# A nanobody against a *Limimaricola cinnabarinus* relaxase domain protein

The target is a relaxase/mobilization nuclease domain-containing protein from *Limimaricola cinnabarinus*.

Target sequence: MRAHNREVGDARQLTGYMYKSGAEPLGGSLYWRGRDDLTARLVRLGGGRPFLHITLSLPEGTRASDSVALRMIATELSHRGVDPHAIPWAAVRHTDRTCDHVHVGLTQATFLGRPVDLNLTCAQSHANDRKLRAIF

Starting nanobody (VHH): QVQLVESGGALVQPGGSLRLSCAASGFTISNAILRWYRQAPGKEREWVAGMSRIIGGSSYEDSVKGRFTISRDDARNTVYLQMNSLKPEDTAVYYCNVETEDDYWGQGTQVTVSS

In silico complex, binder last:
Amino acid sequence: MRAHNREVGDARQLTGYMYKSGAEPLGGSLYWRGRDDLTARLVRLGGGRPFLHITLSLPEGTRASDSVALRMIATELSHRGVDPHAIPWAAVRHTDRTCDHVHVGLTQATFLGRPVDLNLTCAQSHANDRKLRAIF
Amino acid sequence: QVQLVESGGALVQPGGSLRLSCAASGFTISNAILRWYRQAPGKEREWVAGMSRIIGGSSYEDSVKGRFTISRDDARNTVYLQMNSLKPEDTAVYYCNVETEDDYWGQGTQVTVSS
């Protein structure tokens, strides 16, 4: 699974990246109804920290079902030290082209607003000393 | 009509156990995001546990890990929190939160752990 990360300072900008090109809402650790609602929820949950935008390319071949895709995303977040139940995140699926890829938006805070440092520079990094101690 | 009703809160001694229930009516919990929160007097509400069939698994706040277990019974449309080895610091009002396209909260159930 290939991943690309960026920090995004503004929730509207983040959901703009996520909702480009006819995005299909997939799910996450929260529900929402459309881009504007997702933007509002991310503002409330953001804890005053920049958001993260992750683009993931899912395995080629058979298109994964929505439930399988969400479990793959949750597993990938766990490998990066992110508790997928404790950190607000949302995923949208893009169906343009033959690639199955998703855009994941995350806060750098828990659902209770406690700040976290999500170092997502390398998938499965073992040297990340900035793991989510605050979640637990 | 849509309801979440928590029950099972009680006064117990340290080391005791309780099982909280959260019964949903008017909607199904099958694909919902399930959470328990608690709020001690004079403190902010804190997350205790969460689970989701959609993303799989469950997780717990550090101070309750190994002592509390979140679970579900889809046939009874009910969420549970099994609380073992209770400590005085677990004293709080416990809230069930069930998120679908709408966000539902129960009224809370009081748990008091005291000699």
């Amino acid at each position: 699974m290939r991943a690309h990360n960026r920090e995004v300072g503004d929730a509207r900008q983040l959901t703009g990246y996520m909702y480009k090109s006819g995005a299909e809402p997939l799910g996450g650790s929260l529900y929402w109804r459309g881009r504007d609602d997702l933007t509002a929820r991310l503002v409330r949950l953001g804890g005053g920290r920049p958001f993260l935008h992750i683009t993931l390319s899912l395995p080629e071949g058979t298109r994964a079902s929505d439930s399988v895709a969400l479990r793959m995303i949750a597993t990938e977040l766990s490998h990066r030290g992110v508790d997928p139940h404790a950190i607000p995140w949302a995923a949208v699926r893009h169906t343009d082209r033959t690639c199955d890829h998703v855009h994941v938006g995350l806060t750098q805070a828990t659902f209770l607003g406690r700040p976290v440092d999500l170092n997502l520079t390398c998938a499965q990094s073992h040297a990340n000393d900035r793991k989510l101690r605050a979640i637990f | 009509q849509v309801q979440l009703v928590e029950s099972g809160g009680a006064l117990v001694q340290p080391g005791g156990s309780l099982r909280l229930s959260c019964a949903a009516s008017g909607f199904t919990i099958s694909n919902a995001i399930l959470r328990w929160y608690r709020q001690a007097p004079g403190k902010e509400r804190e997350w205790v546990a969460g689970m989701s069939r959609i993303i799989g698994g469950s997780s717990y706040e550090d101070s309750v890990k190994g002592r509390f277990t979140i679970s579900r019974d889809d046939a009874r449309n009910t969420v549970y929190l099994q609380m073992n080895s209770l400590k005085p610091e677990d004293t709080a009002v416990y809230y069930c939160n069930v998120e679908t396209e709408d966000d539902y909260w129960g009224q809370g159930t009081q748990v008091t752990v005291s000699s």

Residues are numbered sequentially along each chain, not by an antibody scheme. All structures and binding effects described here are computed, not measured.

The site is built largely from loops. Along target S29, L30 and Y31, binder I33 of CDR1 packs against the whole stretch, while the backbone of binder N31 hydrogen-bonds to Y31. Binder R35 bonds to the backbone of target S29 and rests on target F111. From CDR3, E99 lies against target L30 and Y31, bonds to the Y31 backbone and forms a salt bridge with target R41.

The binder's CDR2 gathers around target H85. The backbones of binder G56 and G57 hydrogen-bond to this histidine, and binder S59 packs against it while bonding to target D83. Binder I55 sits against target P84, H85 and W89, and binder I54 meets target L70. In the framework, Y37 and W47 cover target L112 and A86, respectively.

Each variant makes changes to the working design, the best binder so far, which at first is the starting nanobody.

## 1. S58->A and E99->A

Following S58->A and E99->A, predicted affinity decreases relative to the working design. Binder S58 only grazes target H85, whereas binder E99 supplies packing, a hydrogen bond and the salt bridge to target R41. Alanine is too short to replace these, which suggests a cause, but the variant cannot be placed reliably on the target and the two effects cannot be separated. Neither change is kept.

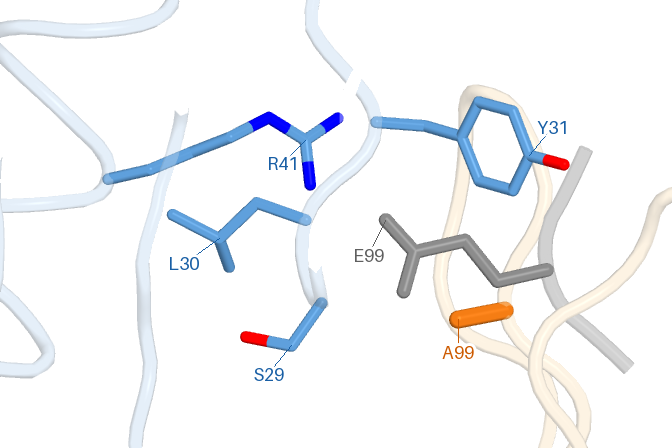
Binder E99->A beside target S29, L30, Y31 and R41, with the old side chain gray, the new one orange and target residues blue. Only one of the repeated predictions is pictured each time, with dashes for its possible hydrogen bonds; the text follows the consensus of the predictions, so the two can differ.

## 2. I33->T and S52->A

Once I33->T and S52->A are made, the modelled interaction is severely undermined. Threonine puts a smaller, partly polar group where binder I33 lies against target S29, L30 and Y31. Since binder S52 merely brushes target H85, lost nonpolar packing at 33 is the likelier explanation, though no dependable structure confirms it. The working design stands.

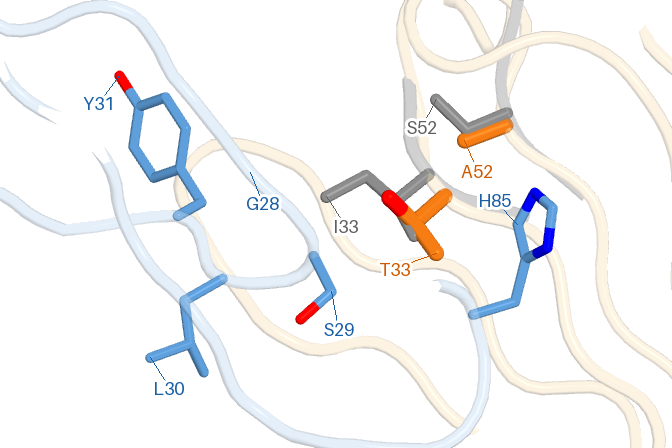
Binder I33->T and S52->A with target G28, S29, L30, Y31 and H85.

## 3. I33->G and I55->Y

With I33->G and I55->Y in place, the binder is predicted to fall far short of the working design. Glycine removes the side chain facing target S29 to Y31, and tyrosine brings a large ring to the space beside target P84, H85 and W89. A gap at one position or crowding at the other could be responsible, but the new geometry is uncertain. Both changes are dropped.

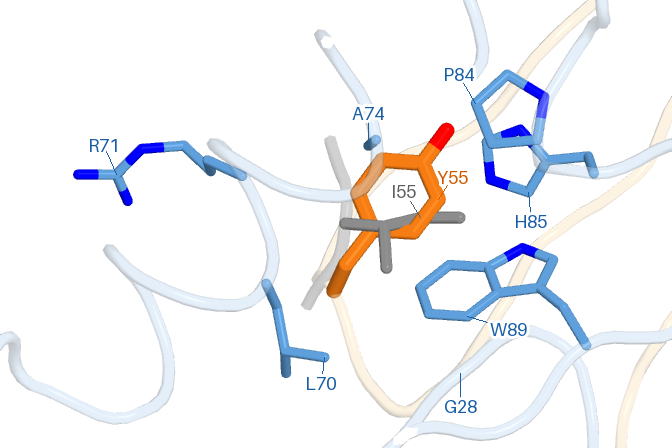
Binder I55->Y among target L70, A74, P84, H85 and W89.

## 4. M51->Q and I54->W

Computed affinity after M51->Q and I54->W falls below that of the working design, which is retained. Binder M51 has only marginal contact with target H85, while binder I54 packs against target L70. Tryptophan may be too bulky there, or glutamine may support the loop differently. Without a trustworthy model of the complex, both ideas remain conjecture.

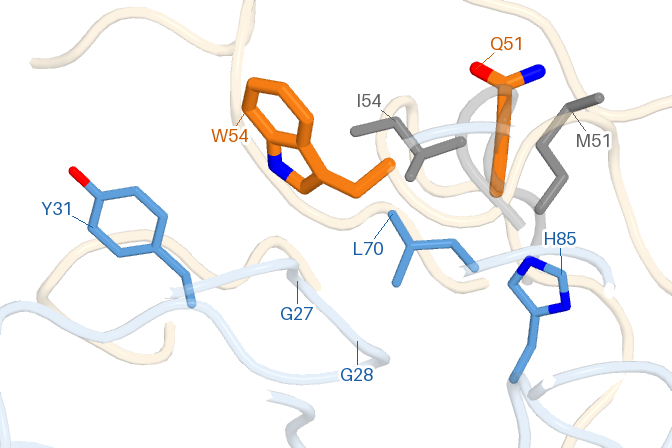
Binder I54->W and M51->Q near target G28, Y31, L70 and H85.

## 5. I55->V and T100->N

Making I55->V and T100->N weakens the predicted interaction, and neither is carried forward. Valine keeps the branching of binder I55 but is a carbon smaller, so it may fit less snugly against target P84, H85 and W89. Binder T100 scarcely reaches target Y31, yet its replacement could also matter. The variant's own contacts are unresolved.

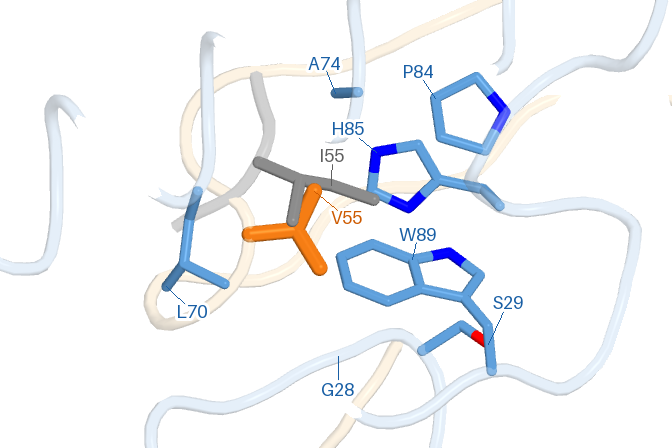
Binder I55->V with target G28, P84, H85 and W89.

## 6. S58->R and T100->I

Carrying S58->R and T100->I, the binder is expected to underperform the working design. The original residues are peripheral, with binder S58 skimming target H85 and binder T100 skimming target Y31. Both replacements are larger, but no convincing bound arrangement emerges, and the contacts do not explain the decline. The pair is set aside.

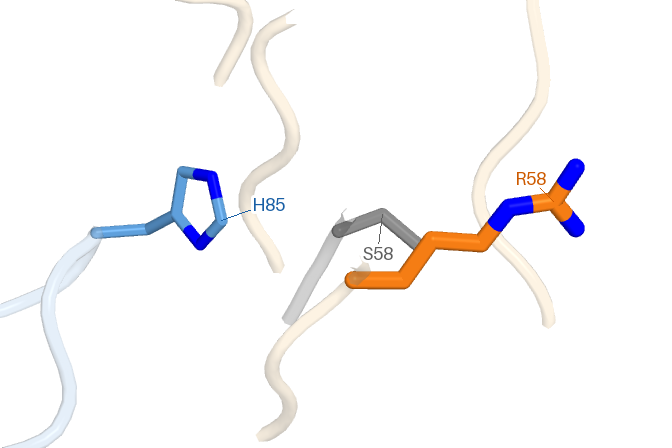
Binder S58->R beside target H85.

## 7. T100->A and E101->K

Predicted affinity drops sharply following T100->A and E101->K, so the working design is unchanged. Both original residues lie at the edge of target Y31, and binder E101 also lightly touches target R33 and R41. Lysine reverses the charge near these arginines. Repulsion is a reasonable inference, although the variant's placement is unreliable and the alanine may contribute.

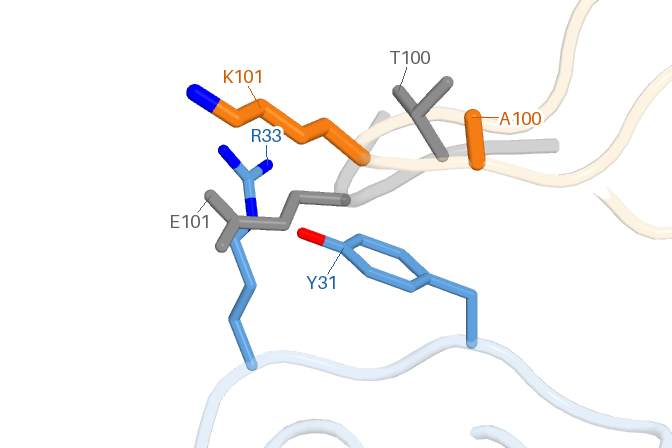
Binder E101->K and T100->A near target Y31 and R33.

## 8. M51->F and I55->S

Once M51->F and I55->S are introduced, the computed interaction weakens. A small, polar serine offers little of the hydrocarbon surface that binder I55 presents to target P84, H85 and W89. Phenylalanine meanwhile adds bulk at a position hardly in contact with the target. No secure model distinguishes these effects, and both changes are discarded.

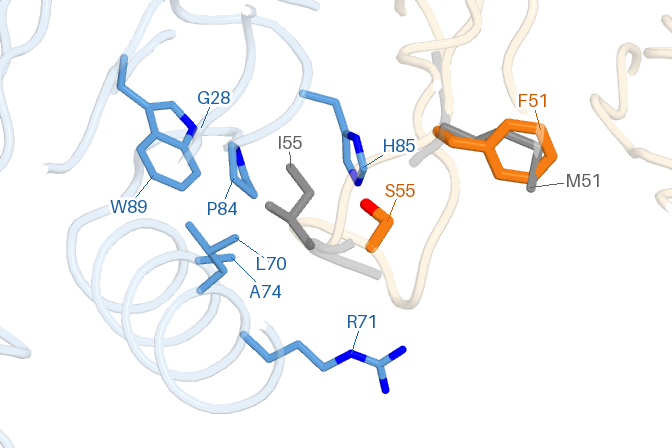
Binder I55->S and M51->F, overlaid on the earlier design's pose, with target L70, P84, H85 and W89.

## 9. I33->D and S58->W

With I33->D and S58->W, the binder is predicted to trail the working design by a wide margin. Aspartate places a charge where binder I33 covers target S29, L30 and Y31, and burying a carboxylate without a partner is generally costly. The tryptophan near target H85 is a further unknown, since the complex cannot be modelled with confidence. Neither change is adopted.

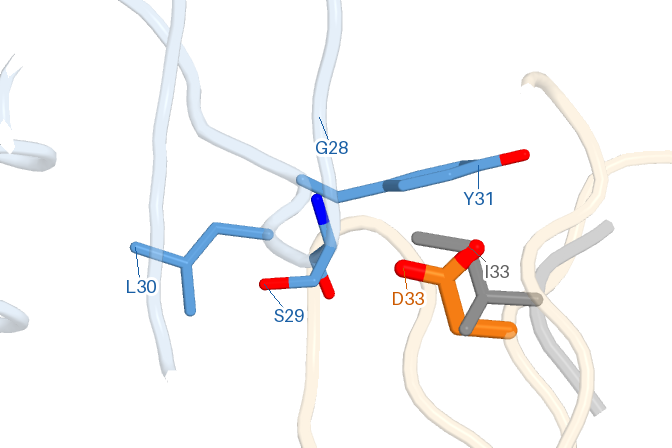
Binder I33->D against target G28, S29, L30 and Y31.

## 10. G50->S and E99->M

Following G50->S and E99->M, predicted affinity increases over the working design. Binder S50 packs against target H85, which glycine hardly reaches. Binder M99 gives up the glutamate's salt bridge to target R41 and its contacts with target Y31, but keeps target L30 and gains target F111, both suitable partners for a flexible, nonpolar chain.

Elsewhere, binder R45 settles on target L112 and the backbone of binder E101 bonds to target R41, while binder G57 loses its bond to target H85. Added packing plausibly outweighs the lost polar contacts, though neither change can be credited alone. This variant becomes the working design.

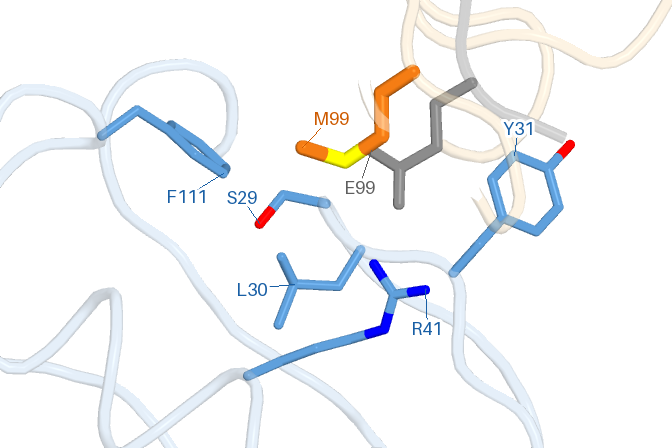
Binder E99->M with target L30, Y31, R41 and F111.

## 11. M51->T and T100->I

When M51->T and T100->I are made, the modelled interaction is undermined. Binder T51 comes into faint contact with target H85, and the backbone of binder I100 gains a hydrogen bond to target R41. Binder I33 loses its packing against target Y31. These shifts give no clear cause, but they show that a new hydrogen bond need not improve a design. The working design stays as it is.

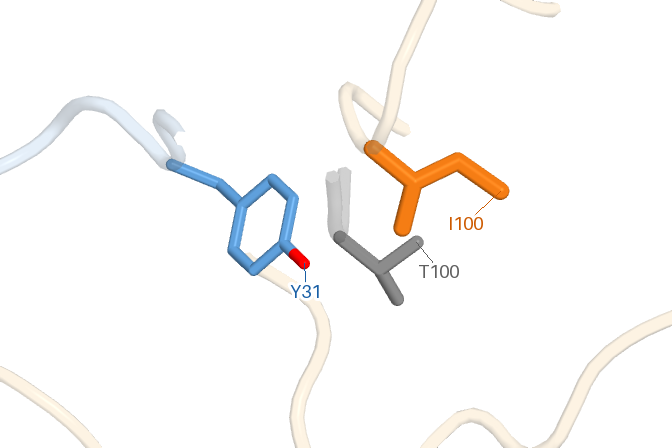
Binder T100->I beside target Y31.

## 12. L34->M and M51->T

With L34->M and M51->T in place, the variant is predicted to outbind the working design. Binder position 34 makes no persistent target contact before or after, and binder T51 only brushes target H85. Binder R35 moves its hydrogen bond from the backbone of target S29 to that of target H85. Binder I33 releases target Y31, and binder M99 releases target L30.

An indirect adjustment of the loops is possible, but the contacts do not account for the gain. Because M51->T also appears in variant 11, its own value is unsettled. Both changes enter the working design.

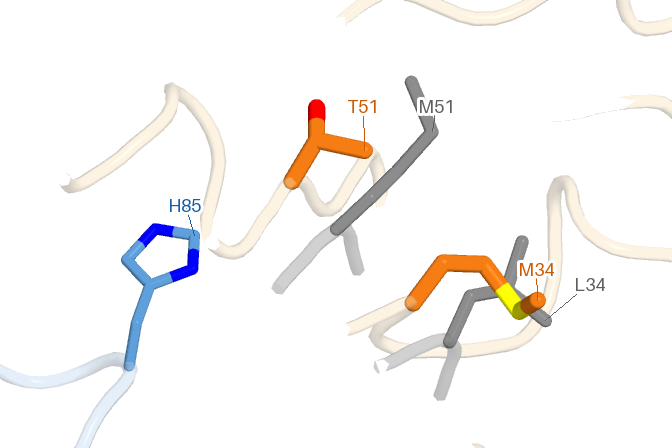
Binder M51->T and L34->M with target H85.

## 13. S58->H and T100->L

Computed affinity rises after S58->H and T100->L, and both are carried forward. Binder H58 remains as marginal to target H85 as the serine it replaces. In the working design, binder T100 already bonds through its backbone to target R41, and leucine preserves that bond, which needs no polar side chain. The contacts are essentially unchanged and leave the improvement unexplained.

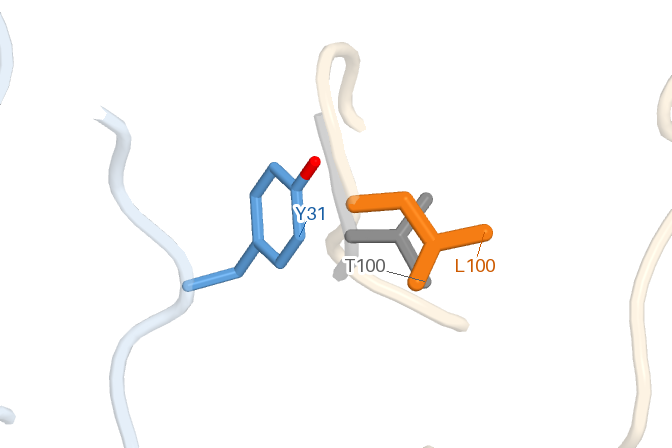
Binder T100->L beside target Y31.

## 14. I33->L and S59->K

Once I33->L and S59->K are made, the predicted interaction is greatly weakened. Binder L33 still meets target S29 and also reaches target H85, to which binder S50 gains a hydrogen bond. Binder K59 lies along target P84 and H85 but loses the serine's bond to target D83, forming no salt bridge despite the opposite charges. A short hydroxyl group may suit this spot better than a long cation, although the altered branching at 33 could also be costly. The pair is rejected.

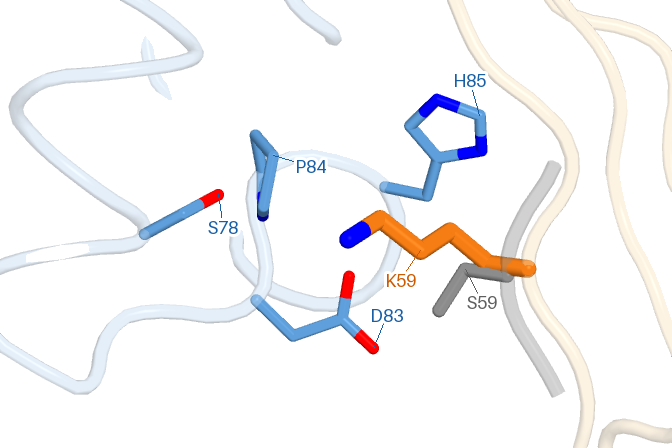
Binder S59->K with target S78, D83, P84 and H85.

## 15. S50->T and I55->L

Bearing S50->T and I55->L, the binder is expected to perform far below the working design. Binder T50 still packs against target H85. Binder L55 keeps target G28, H85 and W89 but trades P84 for S29, and binder M99 regains target L30. However, binder R35 and G56 both lose their hydrogen bonds to target H85. Small differences in shape seem to disturb the fit around the histidine, and neither change is retained.

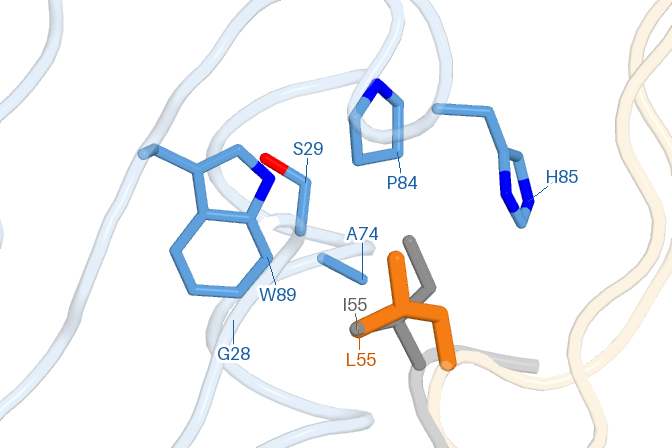
Binder I55->L among target G28, S29, P84, H85 and W89.

## The resulting design

The best design overall is variant 13, which combines L34->M, G50->S, M51->T, S58->H, E99->M and T100->L. It is predicted to bind far better than the starting nanobody, and its interface is modelled with confidence.

Final sequence: QVQLVESGGALVQPGGSLRLSCAASGFTISNAIMRWYRQAPGKEREWVASTSRIIGGHSYEDSVKGRFTISRDDARNTVYLQMNSLKPEDTAVYYCNVMLEDDYWGQGTQVTVSS

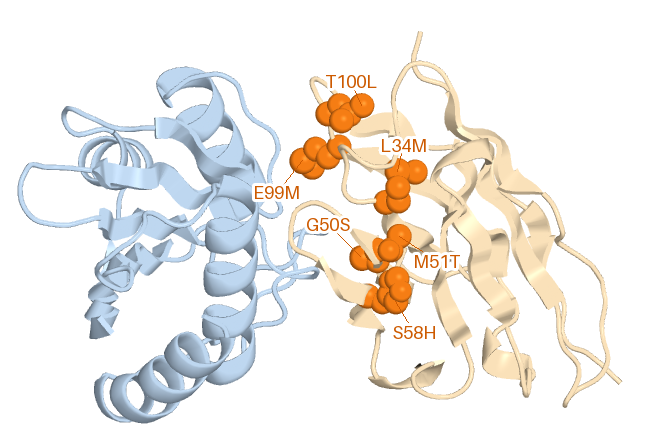
The whole final complex, with the target pale blue, the binder pale orange and side chains that differ from the start as orange spheres.

## What this target wants from a binder

The predictions favor a close fit around target H85. Small serines at binder 50 and 59 pack against it, with S59 also bonding to target D83, while binder R35 and the G56 backbone supply hydrogen bonds to H85. Isoleucine is favored at binder 55, against target G28, P84, H85 and W89, and at binder 33, against target S29. Every variant replacing either isoleucine fares worse, always by a large margin when 33 is involved, although each carries a second change.

In CDR3, the favored design has a nonpolar methionine at 99 against target L45 and F111, and engages target R41 through the backbones of binder L100 and E101. Framework aromatics Y37 and W47 cover target L112 and A86. Binder E44 forms a salt bridge with target R114, and the backbone of binder R53 bonds to target R71. Binder M34, T51 and H58 accompany improvements without a clear role in contact.

The predictions argue against shrinking, charging or reshaping binder I33, against even conservative replacement of binder I55, and against lysine at binder 59 or 101, the latter near target arginines. Added packing appears most useful when it leaves the hydrogen bonds around target H85 largely intact.